Student: Here is the target, Tail protein X: MSSTYRTRQDDVLDWVCWKHYGTTAGAVEAVLDANPGLAEHGPILPGNLVITLPELVTPATVTTIKLWD

And here is the starting binder, a nanobody: QVQLQESGGGLVQAGGSLRLSCAASGRISDNMIIAWFRQTPGKEREFVAAIYLIDDRELYADSVKGRLTISRGNAKNTVSLQMNVLKPDDTAVYYCAAVDFSEESRRTYWGQGTQVTVSS

Where do they meet?

Tutor: The site spans two stretches of target loop and helix, around Val12 and Pro43. Numbering each chain sequentially, binder Ile33, Phe47, Ala50 and Leu59 gather around target Pro43. In the binder's CDR3 loop, Val99 and Phe101 cover target Val12. Binder Tyr52 and Thr108 hydrogen-bond to target Asp14 and Asp10, respectively. All structures and binding changes here are computed predictions, not observations.

Student: What does the first trial, R57Y, do?

Tutor: Binder Arg57 only grazes target Asp14. With tyrosine, predicted binding is weaker, so the start remains the working design. No reliable binding arrangement emerges, but losing a positive charge near an aspartate may matter.

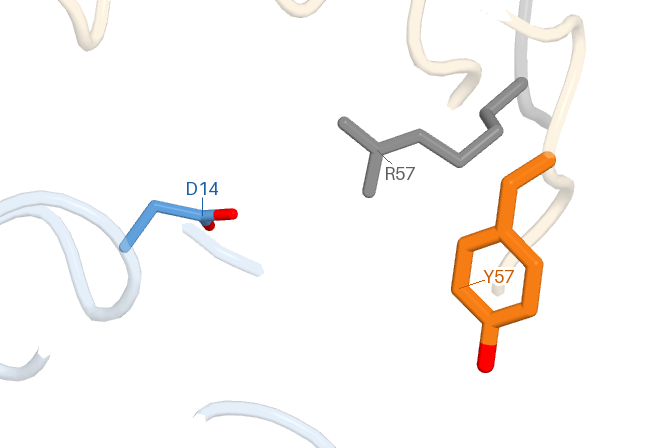
R57Y near target Asp14, with the old side chain gray, the new one orange and the target blue. Only one of the repeated predictions is pictured each time, with dashes for its possible hydrogen bonds; some don't hold up in repeat predictions, and the text doesn't count them.

Student: And E103L with S105Y?

Tutor: Neither original residue touches the target consistently. Predicted binding is about the same, and the pair is dropped. The variant's placement is too uncertain to reveal new contacts.

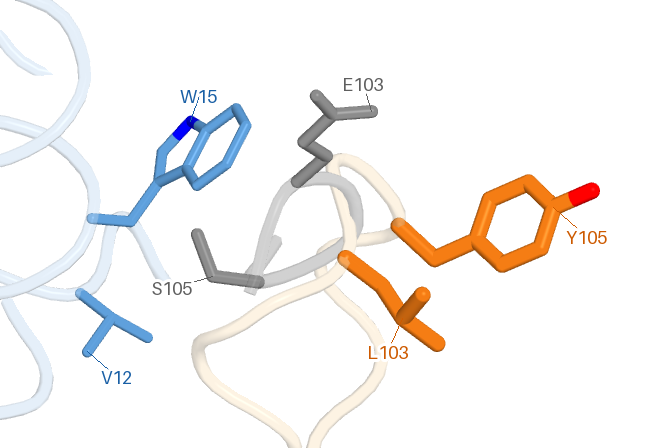
E103L and S105Y, with target Val12 and Trp15.

Student: What about I33V, F101M and E103D?

Tutor: Binder Ile33 rests on target Pro43 and Phe101 on target Val12, while Glu103 has no steady partner. The combination is predicted to weaken binding. No dependable pose results, though trimming hydrophobic contacts could be responsible.

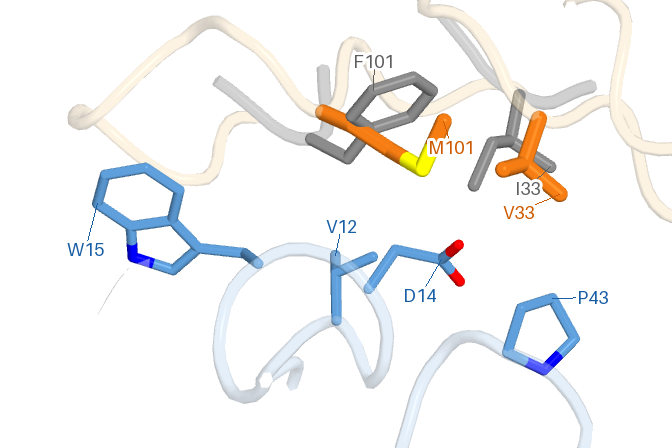
F101M and I33V, with target Val12, Asp14, Trp15 and Pro43.

Student: How does L59P fare?

Tutor: Leu59, in the binder's CDR2, lies against target Pro43. Predicted binding is stronger, and Pro59 enters the working design. The proline hardly reaches Pro43, but binder Arg57 and Arg106 gain salt bridges to target Asp14 and Asp11, and binder Glu104 meets target Trp15. Binder Thr108 loses its packing against target Asp10. Proline restricts the backbone, which may shift how the nanobody sits.

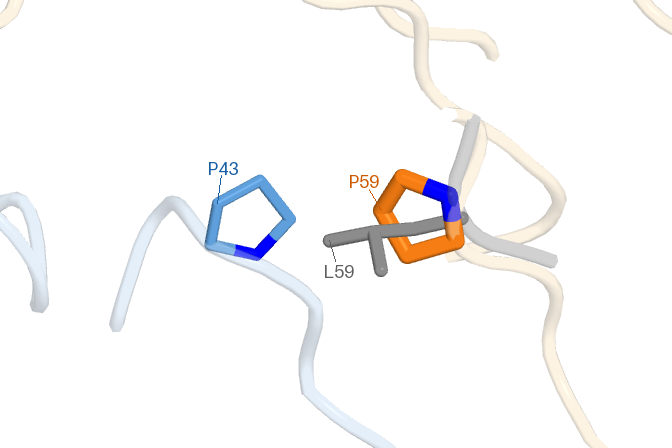
L59P beside target Pro43.

Student: What happens with D55S and F101R?

Tutor: Binder Asp55 makes no lasting contact, and Phe101 covers target Val12. This variant is predicted to bind worse and cannot be placed confidently. Arginine may suit a nonpolar partner poorly, but either change could be at fault.

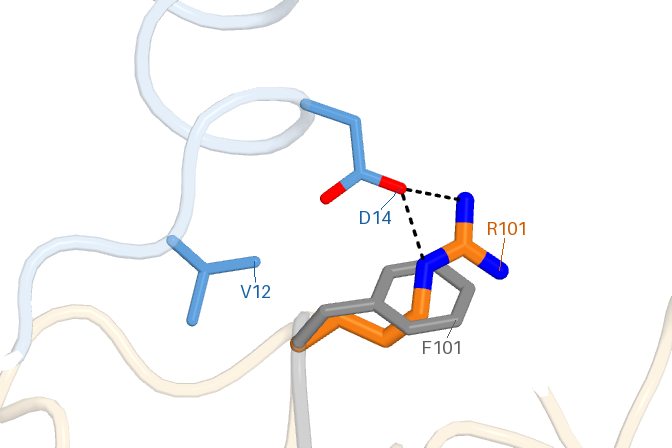
F101R, with target Val12 and Asp14.

Student: And D55S alone?

Tutor: Although Asp55 has no steady partner, predicted binding is weaker. Serine has none either, so contacts don't explain this. It does mean the previous loss cannot be pinned on Arg101.

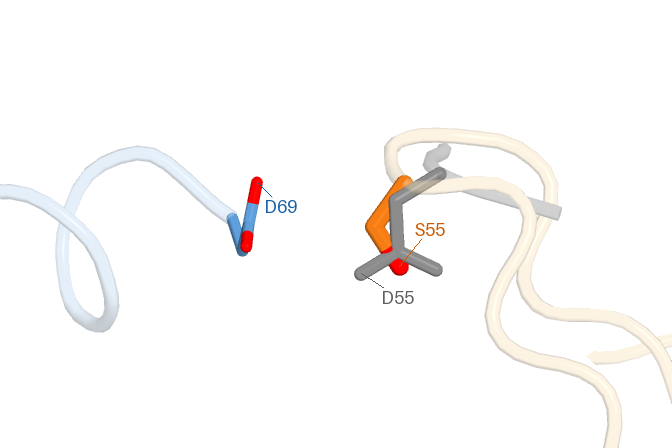
D55S, with target Asp69.

Student: What does T108P do?

Tutor: Binder Thr108 hydrogen-bonds to target Asp10. Predicted binding is essentially unchanged, so threonine stays. Proline lies against target Asp10 and Ile44, and binder Trp110 now hydrogen-bonds to Asp10. Losses elsewhere, including binder Arg57's salt bridge, may cancel the gains.

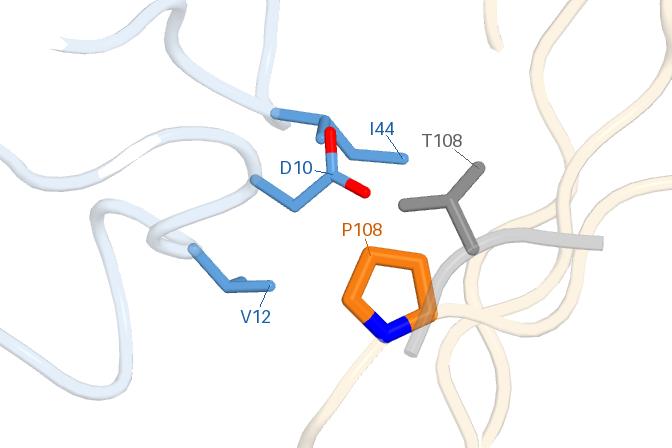
T108P, with target Asp10, Val12 and Ile44.

Student: How about E104A with T108W?

Tutor: Binder Glu104 leans on target Trp15, and Thr108 bonds to target Asp10. Predicted binding is far weaker, with no trustworthy pose. Tryptophan may be too bulky here, though removing the glutamate could also contribute.

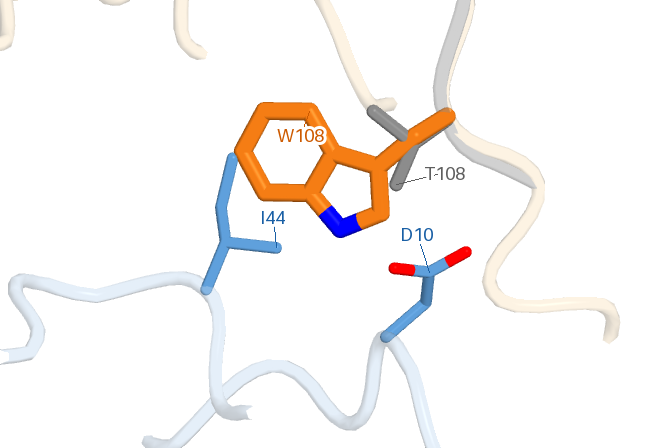
T108W laid onto the earlier design's pose, with target Asp10 and Ile44.

Student: And S105G, R106S and T108I together?

Tutor: Binder Ser105 has no steady contact. Arg106 touches target Asp10 and forms a salt bridge with target Asp11, but sits near the like-charged target Arg8. Thr108 has its bond to Asp10. The set is predicted to strengthen binding, and all three join the working design.

Gly105 grazes target Trp15, Ser106 meets target Val12, and Ile108 fits against target Asp10, Val12 and Ile44. Binder Arg45 gains a salt bridge to Asp10 and binder Trp110 reaches Ile44, while Arg57's bridge is among the contacts lost. Better hydrophobic packing and less repulsion are plausible reasons, but no single change can take the credit.

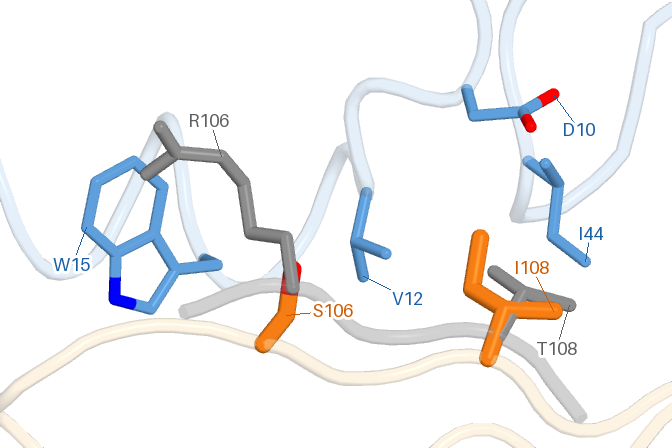
R106S and T108I, with the old binder laid onto the new pose beside target Asp10, Val12, Trp15 and Ile44.

Student: What comes of N31D, F101L and E103L?

Tutor: Binder Asn31 has no regular partner, Phe101 now rests on target Asp14 and Trp15, and Glu103 brushes target Trp15 and Trp18. Predicted binding hardly moves, and none is kept. Asp31 skims target Asp69, Leu101 retains only Asp14, and Leu103 has no steady contact. Small effects may offset one another.

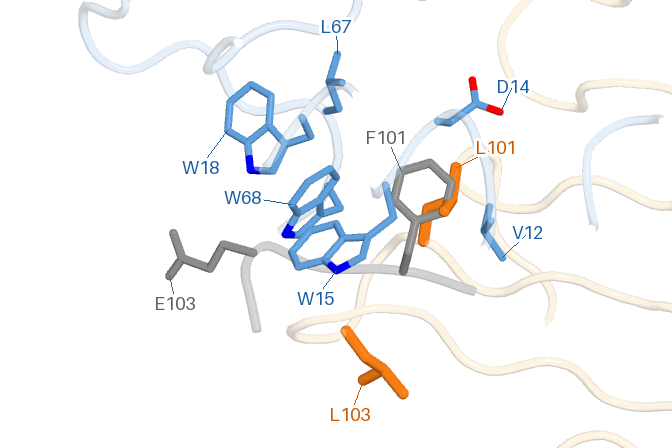
F101L and E103L, with target residues including Asp14, Trp15 and Trp18.

Student: What about F101Y with S106Y?

Tutor: Binder Phe101 lies on target Asp14 and Trp15, and Ser106 on target Val12. The variant is predicted to bind better and becomes the working design. Both tyrosines press against Val12 and Trp15. Tyr106 also touches target Asp11 and hydrogen-bonds to the target backbone at Asp10 and Val12. A ring with a hydroxyl seems to suit this mixed surface, although this trial doesn't separate the two changes.

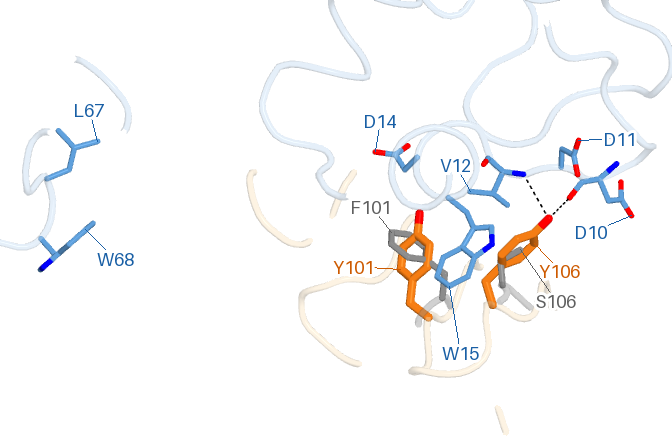
F101Y and S106Y, with target residues including Asp10, Asp11, Val12 and Trp15.

Student: And Y52Q, V99G and Y101F?

Tutor: Binder Tyr52 hydrogen-bonds to target Asp14, Val99 contacts target Val12 and Ile44, and Tyr101 covers target Val12 and Trp15. These changes are predicted to weaken binding greatly, and no convincing pose remains. Glycine may leave a hollow and glutamine may miss the hydrogen bond, but each change's share is unknown.

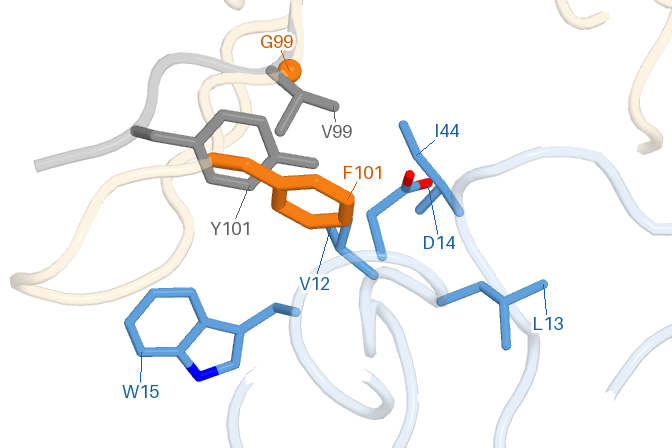
Y101F and V99G laid onto the earlier design's pose, with target residues including Val12, Trp15 and Ile44.

Student: What does E103P do?

Tutor: Binder Glu103 scarcely reaches target Trp15. Predicted binding stays level, so glutamate remains. Proline makes the same faint contact, suggesting this position contributes little.

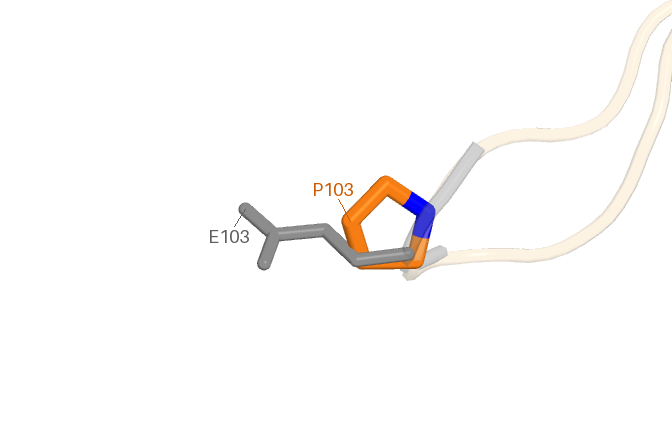
E103P, with no target residue close enough to draw.

Student: How do Y101L and G105W fare?

Tutor: Binder Tyr101 sits against target Val12 and Trp15, and Gly105 just brushes Trp15. Predicted binding is weaker. Both new residues make only glancing contact, and binder Tyr106 loses target Asp11 and its bond to the Val12 backbone. The pair probably loosens the loop's fit.

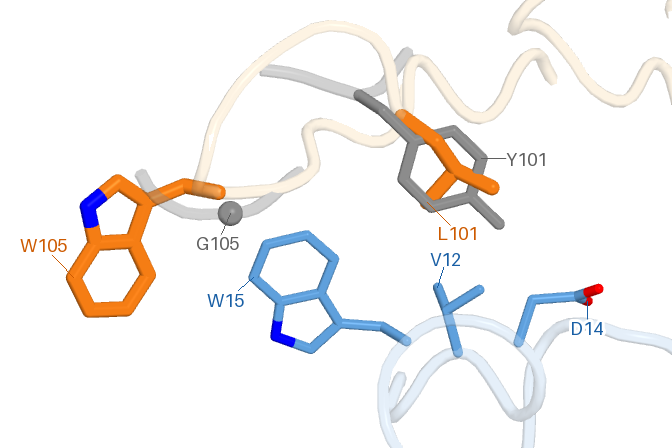
Y101L and G105W, with target Val12, Asp14 and Trp15.

Student: And S102F?

Tutor: Binder Ser102 lightly touches target Trp15. The variant is predicted to bind about equally well and is set aside. Phenylalanine merely skims target Trp15 and Trp68, apparently burying too little surface to help.

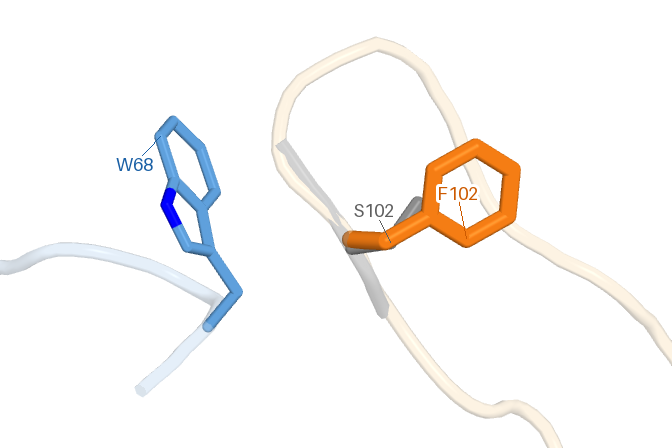
S102F, with target Trp68.

Student: What happens with Y106R?

Tutor: Binder Tyr106 bonds to the target backbone at Asp10 and Val12 and lies against target Asp11, Val12 and Trp15. Arginine is predicted to weaken binding. It keeps the Asp10 bond and much of the packing but loses the Val12 bond, while binder Tyr101 shifts from Val12 to target Asp14. Positive charge seems not to replace the ring's fit, even beside aspartates.

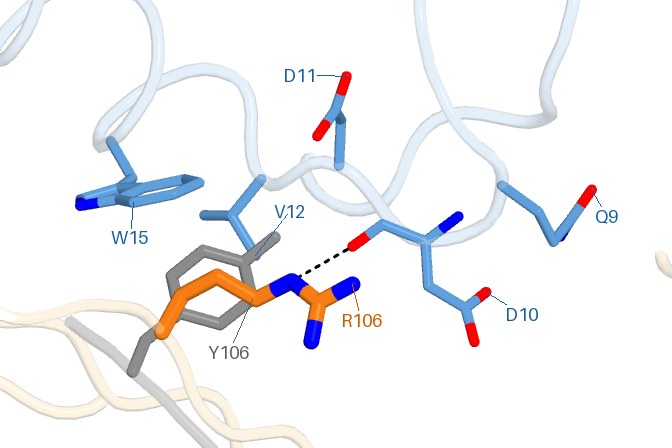
Y106R, with target Gln9, Asp10, Asp11, Val12 and Trp15.

Student: And Y106D?

Tutor: This replaces the same tyrosine, with its backbone bonds and packing. Predicted binding is much weaker. Aspartate still touches target Val12 and Trp15 but makes neither bond, and binder Tyr101 again loses Val12. A negative charge near the target's acidic loop likely adds to the cost.

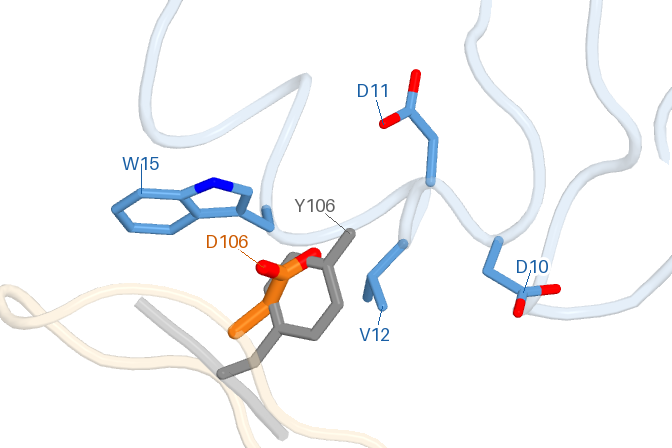
Y106D, with target Asp10, Asp11, Val12 and Trp15.

Student: What about E103R with Y106V?

Tutor: Binder Glu103 grazes target Trp15, while Tyr106 holds that residue and the target loop from Asp10 to Val12. The variant is predicted to bind worse. Arg103 reaches target Trp18 and Val106 contacts Val12 and Trp15, but the backbone bonds vanish and binder Tyr101 leaves Val12. Given the single changes at 106, losing tyrosine is the likelier cause.

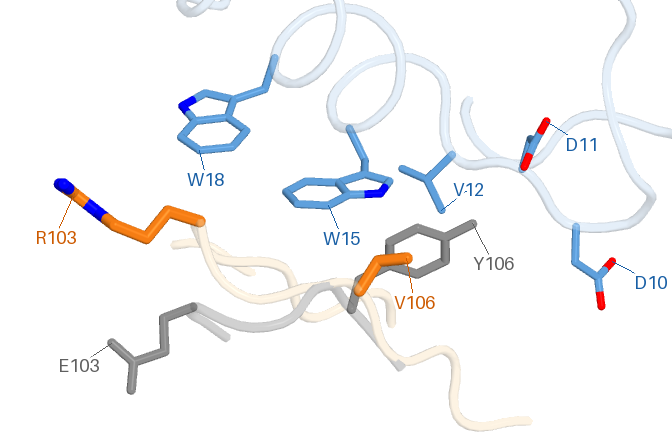
Y106V and E103R, with target Asp10, Asp11, Val12, Trp15 and Trp18.

Student: Which design is best overall?

Tutor: The one carrying L59P, F101Y, S105G, R106Y and T108I: QVQLQESGGGLVQAGGSLRLSCAASGRISDNMIIAWFRQTPGKEREFVAAIYLIDDREPYADSVKGRLTISRGNAKNTVSLQMNVLKPDDTAVYYCAAVDYSEEGYRIYWGQGTQVTVSS

Its predicted binding is far stronger than the starting design's, with moderate confidence in the modelled interface.

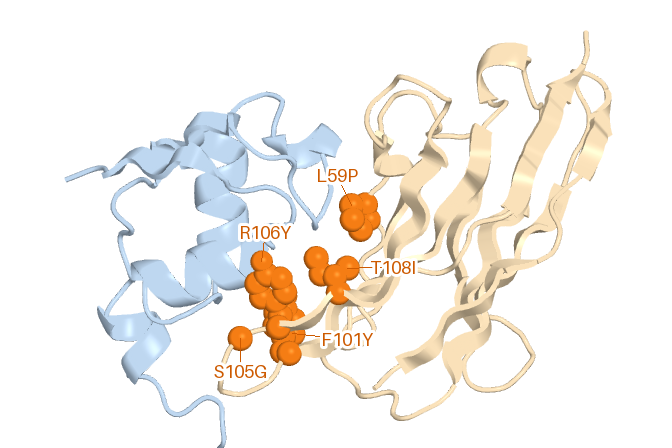
The whole final complex, with the target pale blue, the binder pale orange and side chains that differ from the start as orange spheres.

Student: So what does this target want from a binder?

Tutor: The predictions favor hydrophobic cover over target Val12, Trp15 and Ile44, from aliphatic binder residues Val99 and Ile108 and aromatic ones at 101 and 106. Tyr106 has the clearest support, combining packing with hydrogen bonds to the target backbone. Binder Phe37 and Trp110 also meet target Ile44, binder Ile33, Phe47 and Ala50 surround target Pro43, and binder Tyr52 bonds to target Asp14, though none of these is tested alone. The binder's Pro59, Asp55 and Arg57 are favored over the alternatives tried, despite little direct contact in the final design.

The predictions argue against replacing Tyr106, especially with aspartate. Less certainly, because those changes come in groups, they disfavor tryptophan at 108 and stripping away Val99 and Tyr52. The changes tried at binder positions 102 and 103 offer no evident gain.